# Mutating a nanobody against YlbF

A lone cysteine sits among the tyrosines, methionines and polar residues of a helical site on the cell fate regulator YlbF, a YheA/YmcA/DUF963 family protein from Oscillospiraceae. The binder is a nanobody, numbered sequentially along its chain. Every structure here, and every gain, loss or tie, is computed rather than measured.

Target: MNVIELTRQLGKAIQEDERYKKYEAACALNDTDTEIQNEIGKFNQMRQDLSVEMRKPDKDADRLTTLDHDIKELYEKIMAMPKMVEYNEAKADIDALMKSVYYILQQSANGEDPETCPAQAPSGCSGSCSTCGGCG

Starting nanobody: QVQLVESGGGLVQPGGSLRLSCVDSRSTPRTRQRNWYRQAPGKERELVAALNIFFMTEYADSVKGRFTISRDNAKNTVYLQMRDLKPEDTAVYYCNLGNPGFPLLDPWGQGTQVTVSS

Computed backbone of the complex, before any changes:
């Protein structure tokens, strides 16, 4: 089996992985959530207002202070919203998977043995570099 | 195949404005972060502006308050509105998709040249 064919099979396996599916679902939920998008819109507008004020020769120090505080508070509110928390968790999971995949491929291209090189698997399971499903 | 096409560059005098466009012909609605980079001759490519799928914006310090990144959801297009242009903004501007789970490089397109000179 040639390298390209194996790589296509790996691509399919990535898309079938629960971490990929969870990340895709979390992206879709955030993209269509009007409350989250409205709060982000406010955040972006306040950051633009701050940037515009900062460029003025006669900038208003009280306004800068208020915008800076409100921007920080709104950011923390947005990042604490349940769908944003779920997104960040799902992102961390898919990032870890891809980091392991990339690392094994990189080690292989550098001459290391792909069967014995370490992977950045999330657990020290007695099986392969796969996630914990095989440890049980 | 190349799926991101930059356009809208040109020659402009200092203090002028340009609006760059980045069109994604692949229709990738789950596409993650949209980035604008620039590369001046002899320098490394640097991030200028970013827009994630939540429309949260980020800018390099050198362009804050002068540049605005935005997205047209219906057209899979990302814009970079550049105002108060300076000679140091002269560069080739590139867009790409950020994918937090895939650190490998997306292929760079040809970019669009922005030249700021009197």
């Amino acid at each position: 089996m040639n390298v390209i064919e194996l790589t296509r099979q790996l691509g399919k396996a990535i898309q079938e992985d629960e971490r990929y599916k969870k990340y895709e679902a979390a992206c879709a939920l955030n993209d269509t959530d009007t409350e989250i998008q409205n709060e982000i819109g406010k955040f972006n507008q306040m950051r633009q207002d701050l940037s515009v004020e900062m460029r003025k020769p006669d900038k208003d120090a009280d306004r800068l202070t208020t915008l800076d505080h409100d921007i920080k508070e709104l950011y923390e509110k947005i990042m604490a919203m349940p769908k944003m928390v779920e997104y960040n968790e799902a992102k961390a999971d898919i990032d870890a998977l891809m980091k392991s995949v990339y690392y094994i491929l990189q080690q292989s291209a550098n001459g290391e043995d792909p069967e014995t090189c370490p992977a950045q698997a999330p657990s020290g399971c007695s099986g392969s570099c796969s996630t914990c499903g095989g440890c049980g | 195949q190349v799926q991101l096409v930059e356009s809208g560059g040109g020659l402009v005098q200092p203090g002028g404005s340009l609006r760059l466009s980045c069109v994604d012909s692949r229709s990738t609605p789950r596409t993650r972060q949209r980035n604008w980079y620039r590369q001046a001759p002899g320098k490394e490519r640097e991030l200028v502006a970013a827009l994630n799928i939540f429309f949260m914006t980020e800018y390099a310090d050198s362009v804050k308050g002068r540049f605005t990144i935005s997205r047209d959801n219906a057209k899979n297009t990302v814009y970079l509105q550049m105002r108060d242009l300076k000679p140091e903004d002269t560069a080739v501007y590139y867009c790409n998709l950020g994918n937090p789970g895939f650190p490998l490089l997306d292929p760079w397109g040809q970019g669009t040249q922005v030249t700021v000179s009197s």

## Step 1: Thr57Asn

Thr57Asn, in CDR2, comes out behind the starting design in the prediction and is dropped. Threonine rests against the target's Asn44, hydrogen bonding to it through both backbone and side chain. Asparagine is also polar, but the variant cannot be placed reliably, suggesting that polarity alone is insufficient.

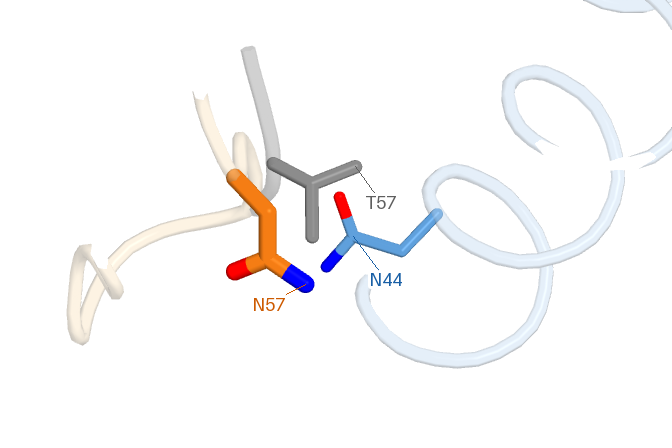
Thr57Asn beside the target's Asn44, with the old side chain gray, the new one orange and target residues blue. Dashes in these pictures mark polar contacts in a single prediction; only those that persist from model to model count as bonds in the text.

## Step 2: Phe54Ile

Phe54Ile, in CDR2, brings a large predicted gain and becomes the best design so far. Phenylalanine touches the target's Asn30, Ile40, Met84 and Tyr87; isoleucine keeps only Met84 and Tyr87. Meanwhile, binder Ile53 reaches target Tyr87, and binder Met56 reaches target Met79. The smaller hydrophobic side chain may let its neighbors settle closer.

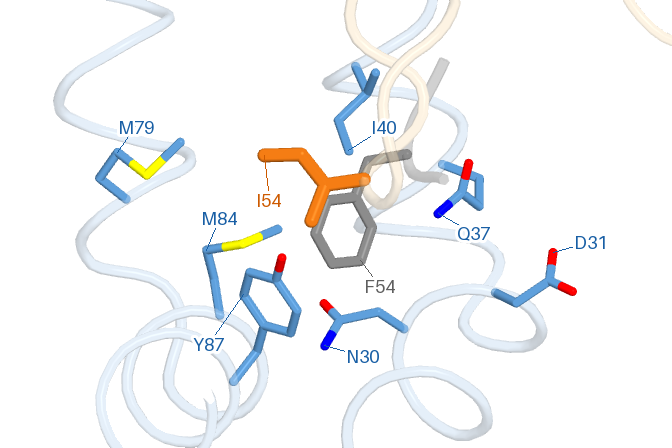
Phe54Ile with target residues including Ile40, Met84 and Tyr87.

## Step 3: Glu58Asp

Glu58Asp, in CDR2, is predicted to be tolerated, without advantage, so glutamate stays. Both acids form a salt bridge with the target's Arg47, whose long, flexible side chain can probably accommodate either reach.

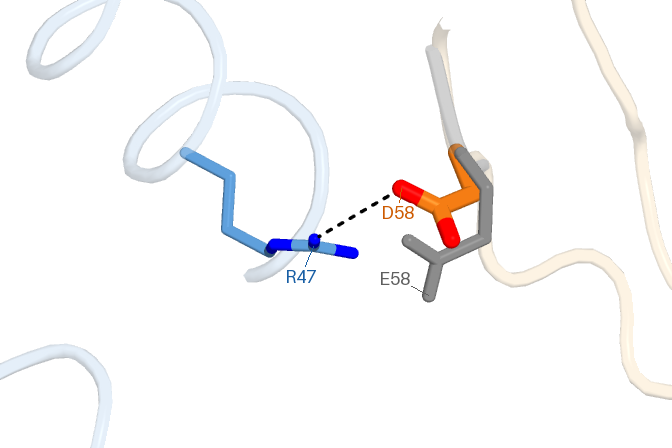
Glu58Asp with the target's Arg47.

## Step 4: Pro100Val

Pro100Val, in CDR3, ranks lower and is set aside. Proline only grazes the target's Tyr23 and Lys91, whereas valine lies against Tyr23 and Ile94, and binder Arg30 gains target Ala28. These added contacts do not explain the loss; proline's rigidity may help shape the loop.

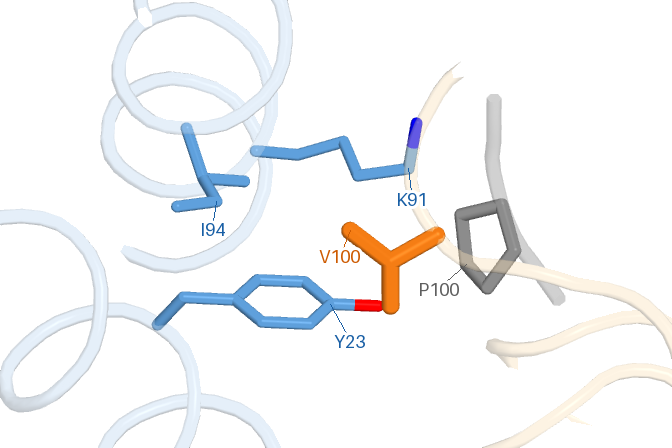
Pro100Val with the target's Tyr23, Lys91 and Ile94.

## Step 5: Met56Phe

Met56Phe, in CDR2, leaves predicted binding about level and is not kept. Methionine nestles among the target's Ile40, Phe43, Tyr75, Ile78 and Met79. Phenylalanine gives up Tyr75 and Ile78, while binder Tyr59 and Gly65 pick up target Gln48. This hydrophobic patch appears to accept a nonpolar ring.

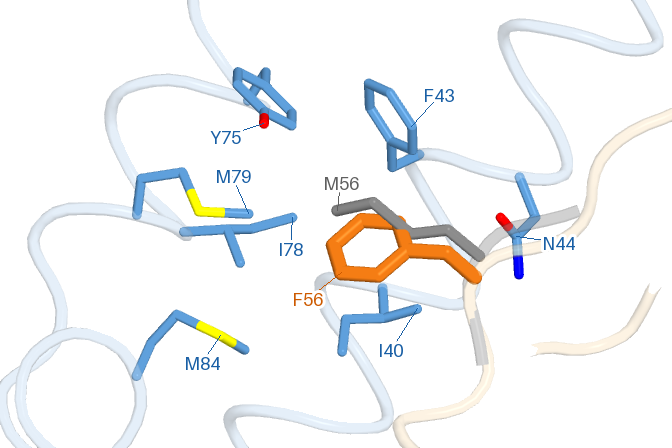
Met56Phe amid target residues including Ile40, Phe43 and Met79.

## Step 6: Ile53Leu

The prediction barely distinguishes Ile53Leu, in CDR2, from the best design so far, and isoleucine remains. It contacts the target's Cys27 and Tyr87, while leucine just brushes Tyr23, Tyr87 and Lys91. Binder Arg30 gains target Cys27, Ala28 and Asp31, perhaps offsetting the looser fit.

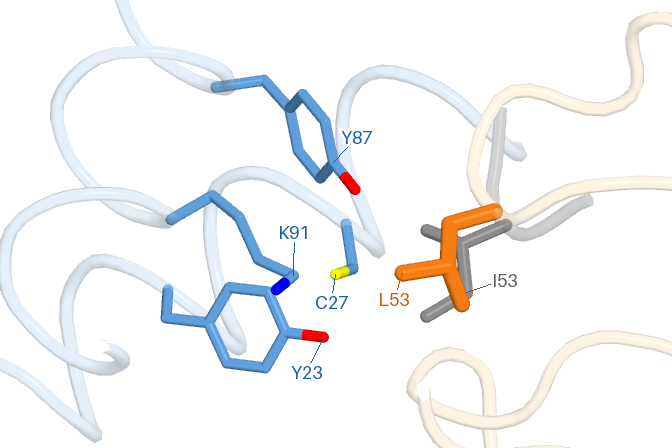
Ile53Leu with the target's Tyr23, Cys27, Tyr87 and Lys91.

## Step 7: Tyr59Trp

Tyr59Trp, in CDR2, is predicted to impair binding severely and is rejected. Tyrosine skims the target's Gln48; tryptophan leans on Arg47 instead. Binder Glu58 loses its salt bridge to that arginine, and framework residues Phe67 and Thr68 lose their hydrogen bonds to target Gln48. The larger ring seems to disrupt this polar network.

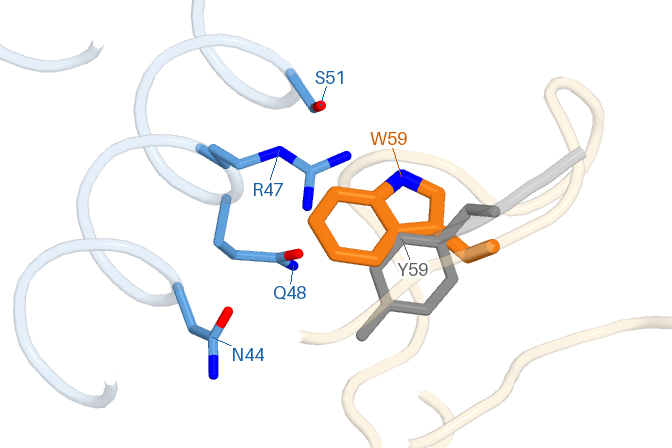
Tyr59Trp with target residues including Arg47 and Gln48.

## Step 8: Gly101His

Gly101His, in CDR3, is neutral in the prediction and is not adopted. Glycine makes only glancing contact with the target's Tyr102, and histidine finds no lasting partner, so little appears to be lost or gained.

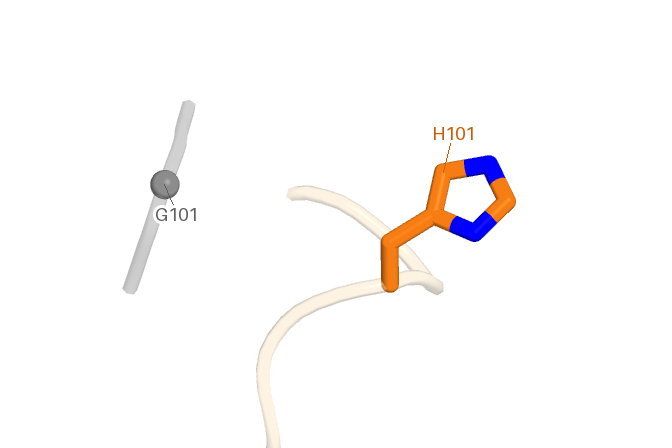
Gly101His, with the old binder laid onto the new pose and no target residue close enough to draw.

## Step 9: Ile54Trp

Ile54Trp, in CDR2, ranks lower, so isoleucine stays. Tryptophan keeps the target's Met84 and Tyr87, adds Asn30, Ile36 and Ile40, and makes a backbone hydrogen bond to Gln37. Despite some CDR1 gains, the framework loses its hydrogen bonds to target Gln48 and the salt bridge from Arg71 to target Asp31. Both aromatics tried here trail isoleucine, suggesting that bulk shifts the binder unfavorably.

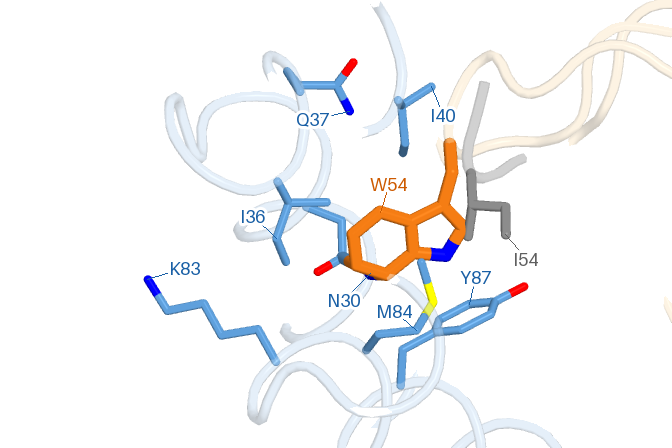
Ile54Trp with target residues including Gln37, Ile40, Met84 and Tyr87.

## Step 10: Phe55Gly

A large predicted loss rules out Phe55Gly, in CDR2. Phenylalanine lies across the target's Asp31 and Gln37, with its backbone hydrogen bonded to Asn44. With glycine, no dependable binding arrangement emerges. Removing the ring takes away contact surface and may also loosen the loop.

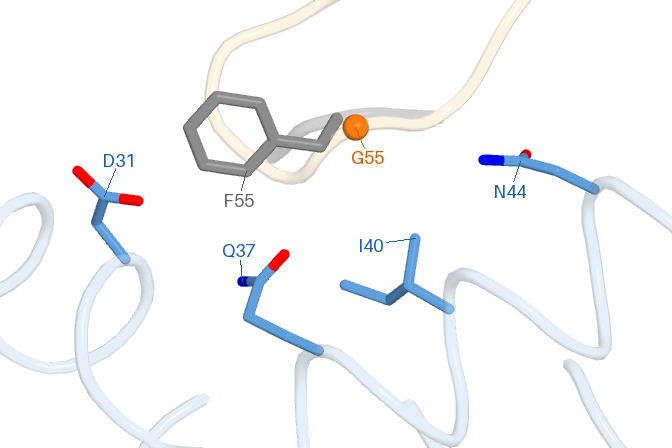
Phe55Gly laid onto the earlier design's pose, with the target's Asp31, Gln37, Ile40 and Asn44.

## Step 11: Met56His

Met56His, in CDR2, comes out far behind in the prediction and is discarded. Methionine fills the patch around the target's Ile40, Phe43 and Met79, whereas the histidine variant's placement is uncertain. Since phenylalanine is tolerated, the likely problem is burying polar ring nitrogens among hydrophobic groups.

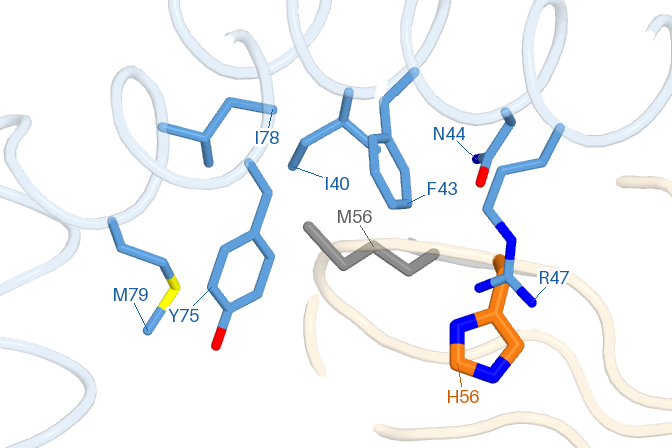
Met56His with target residues including Ile40, Phe43, Tyr75 and Met79.

## Step 12: Phe55Ile

Phe55Ile, in CDR2, is predicted to be highly damaging and is not retained. Phenylalanine's contacts with the target's Asp31, Gln37 and Asn44 vanish, and isoleucine holds nothing consistently. Binder Arg30 and Pro100 gain target Asp31 and Tyr23, respectively, without making up the loss. Taken with the glycine result, this suggests a need for the broad, flat ring.

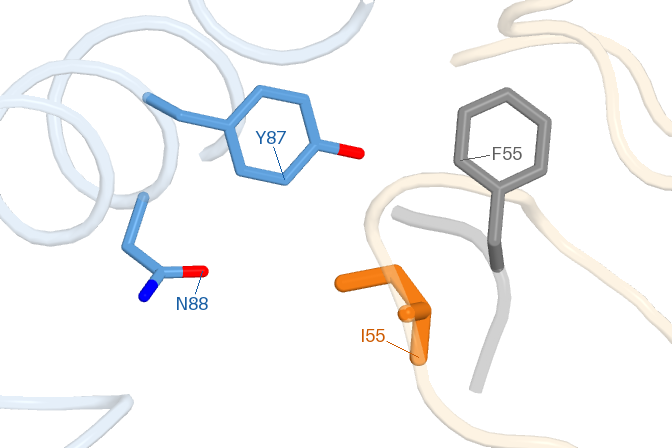
Phe55Ile, with the old binder laid onto the new pose, near the target's Tyr87 and Asn88.

## Step 13: Thr57Arg

Thr57Arg, in CDR2, ranks much lower, and threonine stays. Arginine preserves the backbone hydrogen bonds to the target's Asn44 and Arg47 but loses the side-chain bond to Asn44. Binder Phe67 also lets go of target Gln48, although binder Arg30 pairs with target Asp31. With asparagine behind too, threonine's compact shape and hydroxyl probably suit this spot.

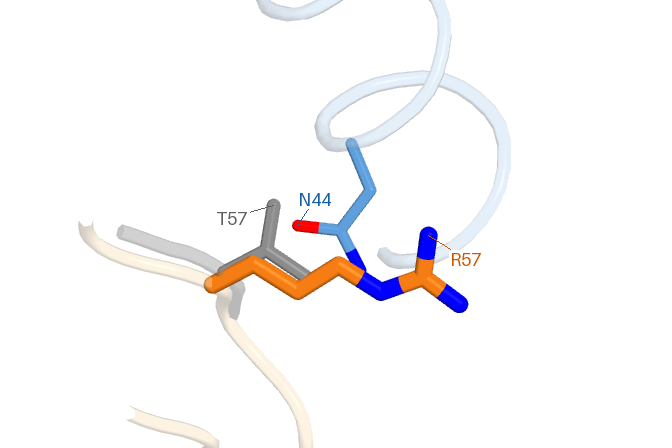
Thr57Arg beside the target's Asn44.

## Step 14: Met56Ile

Predicted binding is essentially unchanged by Met56Ile, in CDR2, so methionine remains. Of methionine's target partners, isoleucine retains only Phe43. Alongside the phenylalanine and histidine results, this suggests that being nonpolar matters more than filling the whole patch.

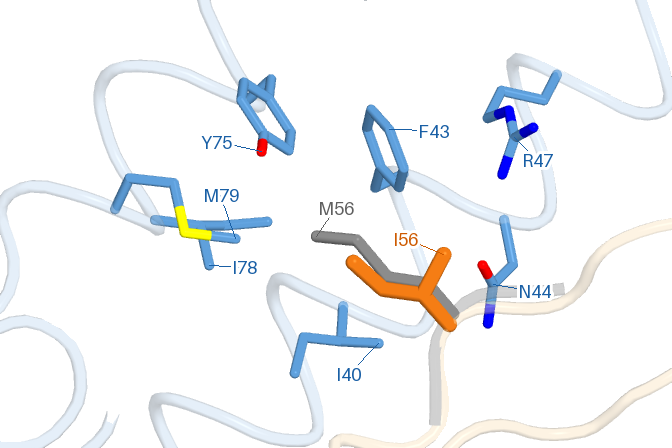
Met56Ile with target residues including Ile40, Phe43 and Met79.

## Step 15: Gly101Ser

Gly101Ser, in CDR3, ranks about level and is left out. Where glycine brushes the target's Tyr102, serine hydrogen bonds to Asp95, and the binder's CDR1 gains contacts with target Tyr23, Ala28 and Asp31. These bring no clear benefit, perhaps because exposed polar groups already bond well with water.

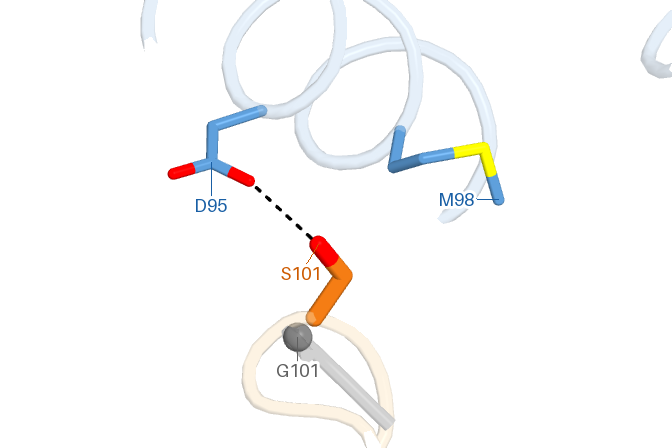
Gly101Ser with the target's Asp95 and Met98.

## Step 16: Phe102Trp

Phe102Trp, in CDR3, is predicted to be tolerated but no better, and phenylalanine stays. It rests on the target's Met98 and Tyr102. Tryptophan keeps Met98, trades Tyr102 for Ile94 and hydrogen bonds to Asp95, while the binder's CDR1 gains target Glu24 and Asp31. Either aromatic seems able to cover the methionine.

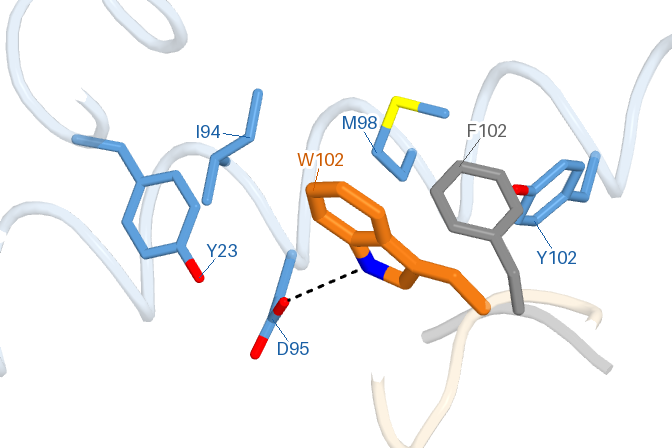
Phe102Trp with target residues including Ile94, Asp95, Met98 and Tyr102.

## Step 17: Ile53Arg

Ile53Arg, in CDR2, is predicted to improve binding and becomes the best design so far. Isoleucine touches the target's Cys27 and Tyr87. Arginine keeps Cys27, exchanges Tyr87 for Tyr23 and forms a salt bridge with Glu24, while binder Arg30 and Thr31 engage target Asp31. Its long stem and positive tip probably suit a nonpolar surface edged with acid, a pairing leucine cannot offer.

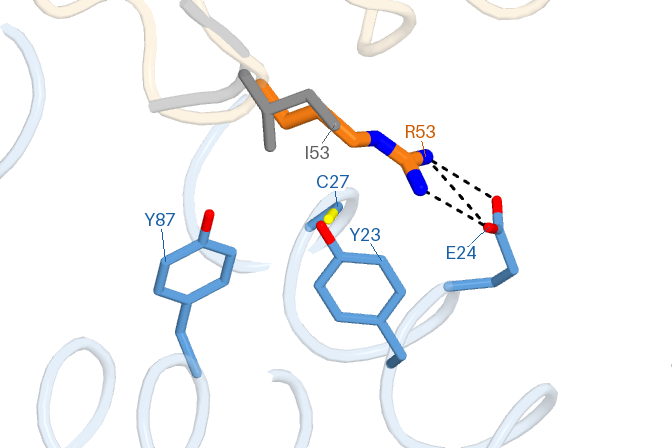
Ile53Arg with the target's Tyr23, Glu24, Cys27 and Tyr87.

## The final design

The best design overall carries Phe54Ile and Ile53Arg. It comes out far ahead of the start in the prediction, with a confidently modelled interface.

Final nanobody: QVQLVESGGGLVQPGGSLRLSCVDSRSTPRTRQRNWYRQAPGKERELVAALNRIFMTEYADSVKGRFTISRDNAKNTVYLQMRDLKPEDTAVYYCNLGNPGFPLLDPWGQGTQVTVSS

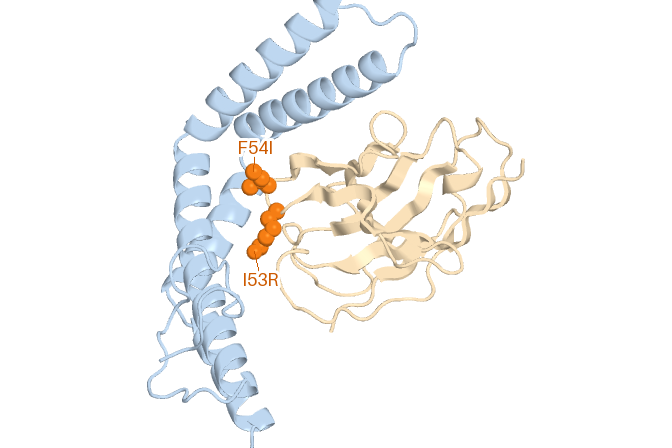
The whole final complex, with the target pale blue, the binder pale orange and side chains that differ from the start as orange spheres.

## What this target wants from a binder

The predictions favor an interface carried by CDR2. They prefer arginine at binder position 53, reaching target Glu24, and compact isoleucine at 54, against target Met84 and Tyr87. Position 55 does best with phenylalanine across target Asp31 and Gln37. Position 56 needs a nonpolar side chain near target Phe43, with methionine, phenylalanine and isoleucine about equal. Threonine is favored at 57, bonded to target Asn44, and either acid at 58 pairs with target Arg47.

Around this core, the modelled CDR1 and framework form salt bridges with the target's Glu24, Asp31 and Arg55, though those binder residues are not varied here. Framework hydrogen bonds to target Gln48 look worth preserving, since several lower-ranked variants lose them. In CDR3, proline is preferred to valine at 100, while 101 and 102 accept the substitutions tried.

The predictions argue against aromatic bulk at binder position 54, glycine or isoleucine at 55, histidine at 56, asparagine or arginine at 57, and tryptophan at 59. Extra contacts alone do not reliably bring a predicted gain, especially when existing polar bonds are given up for them.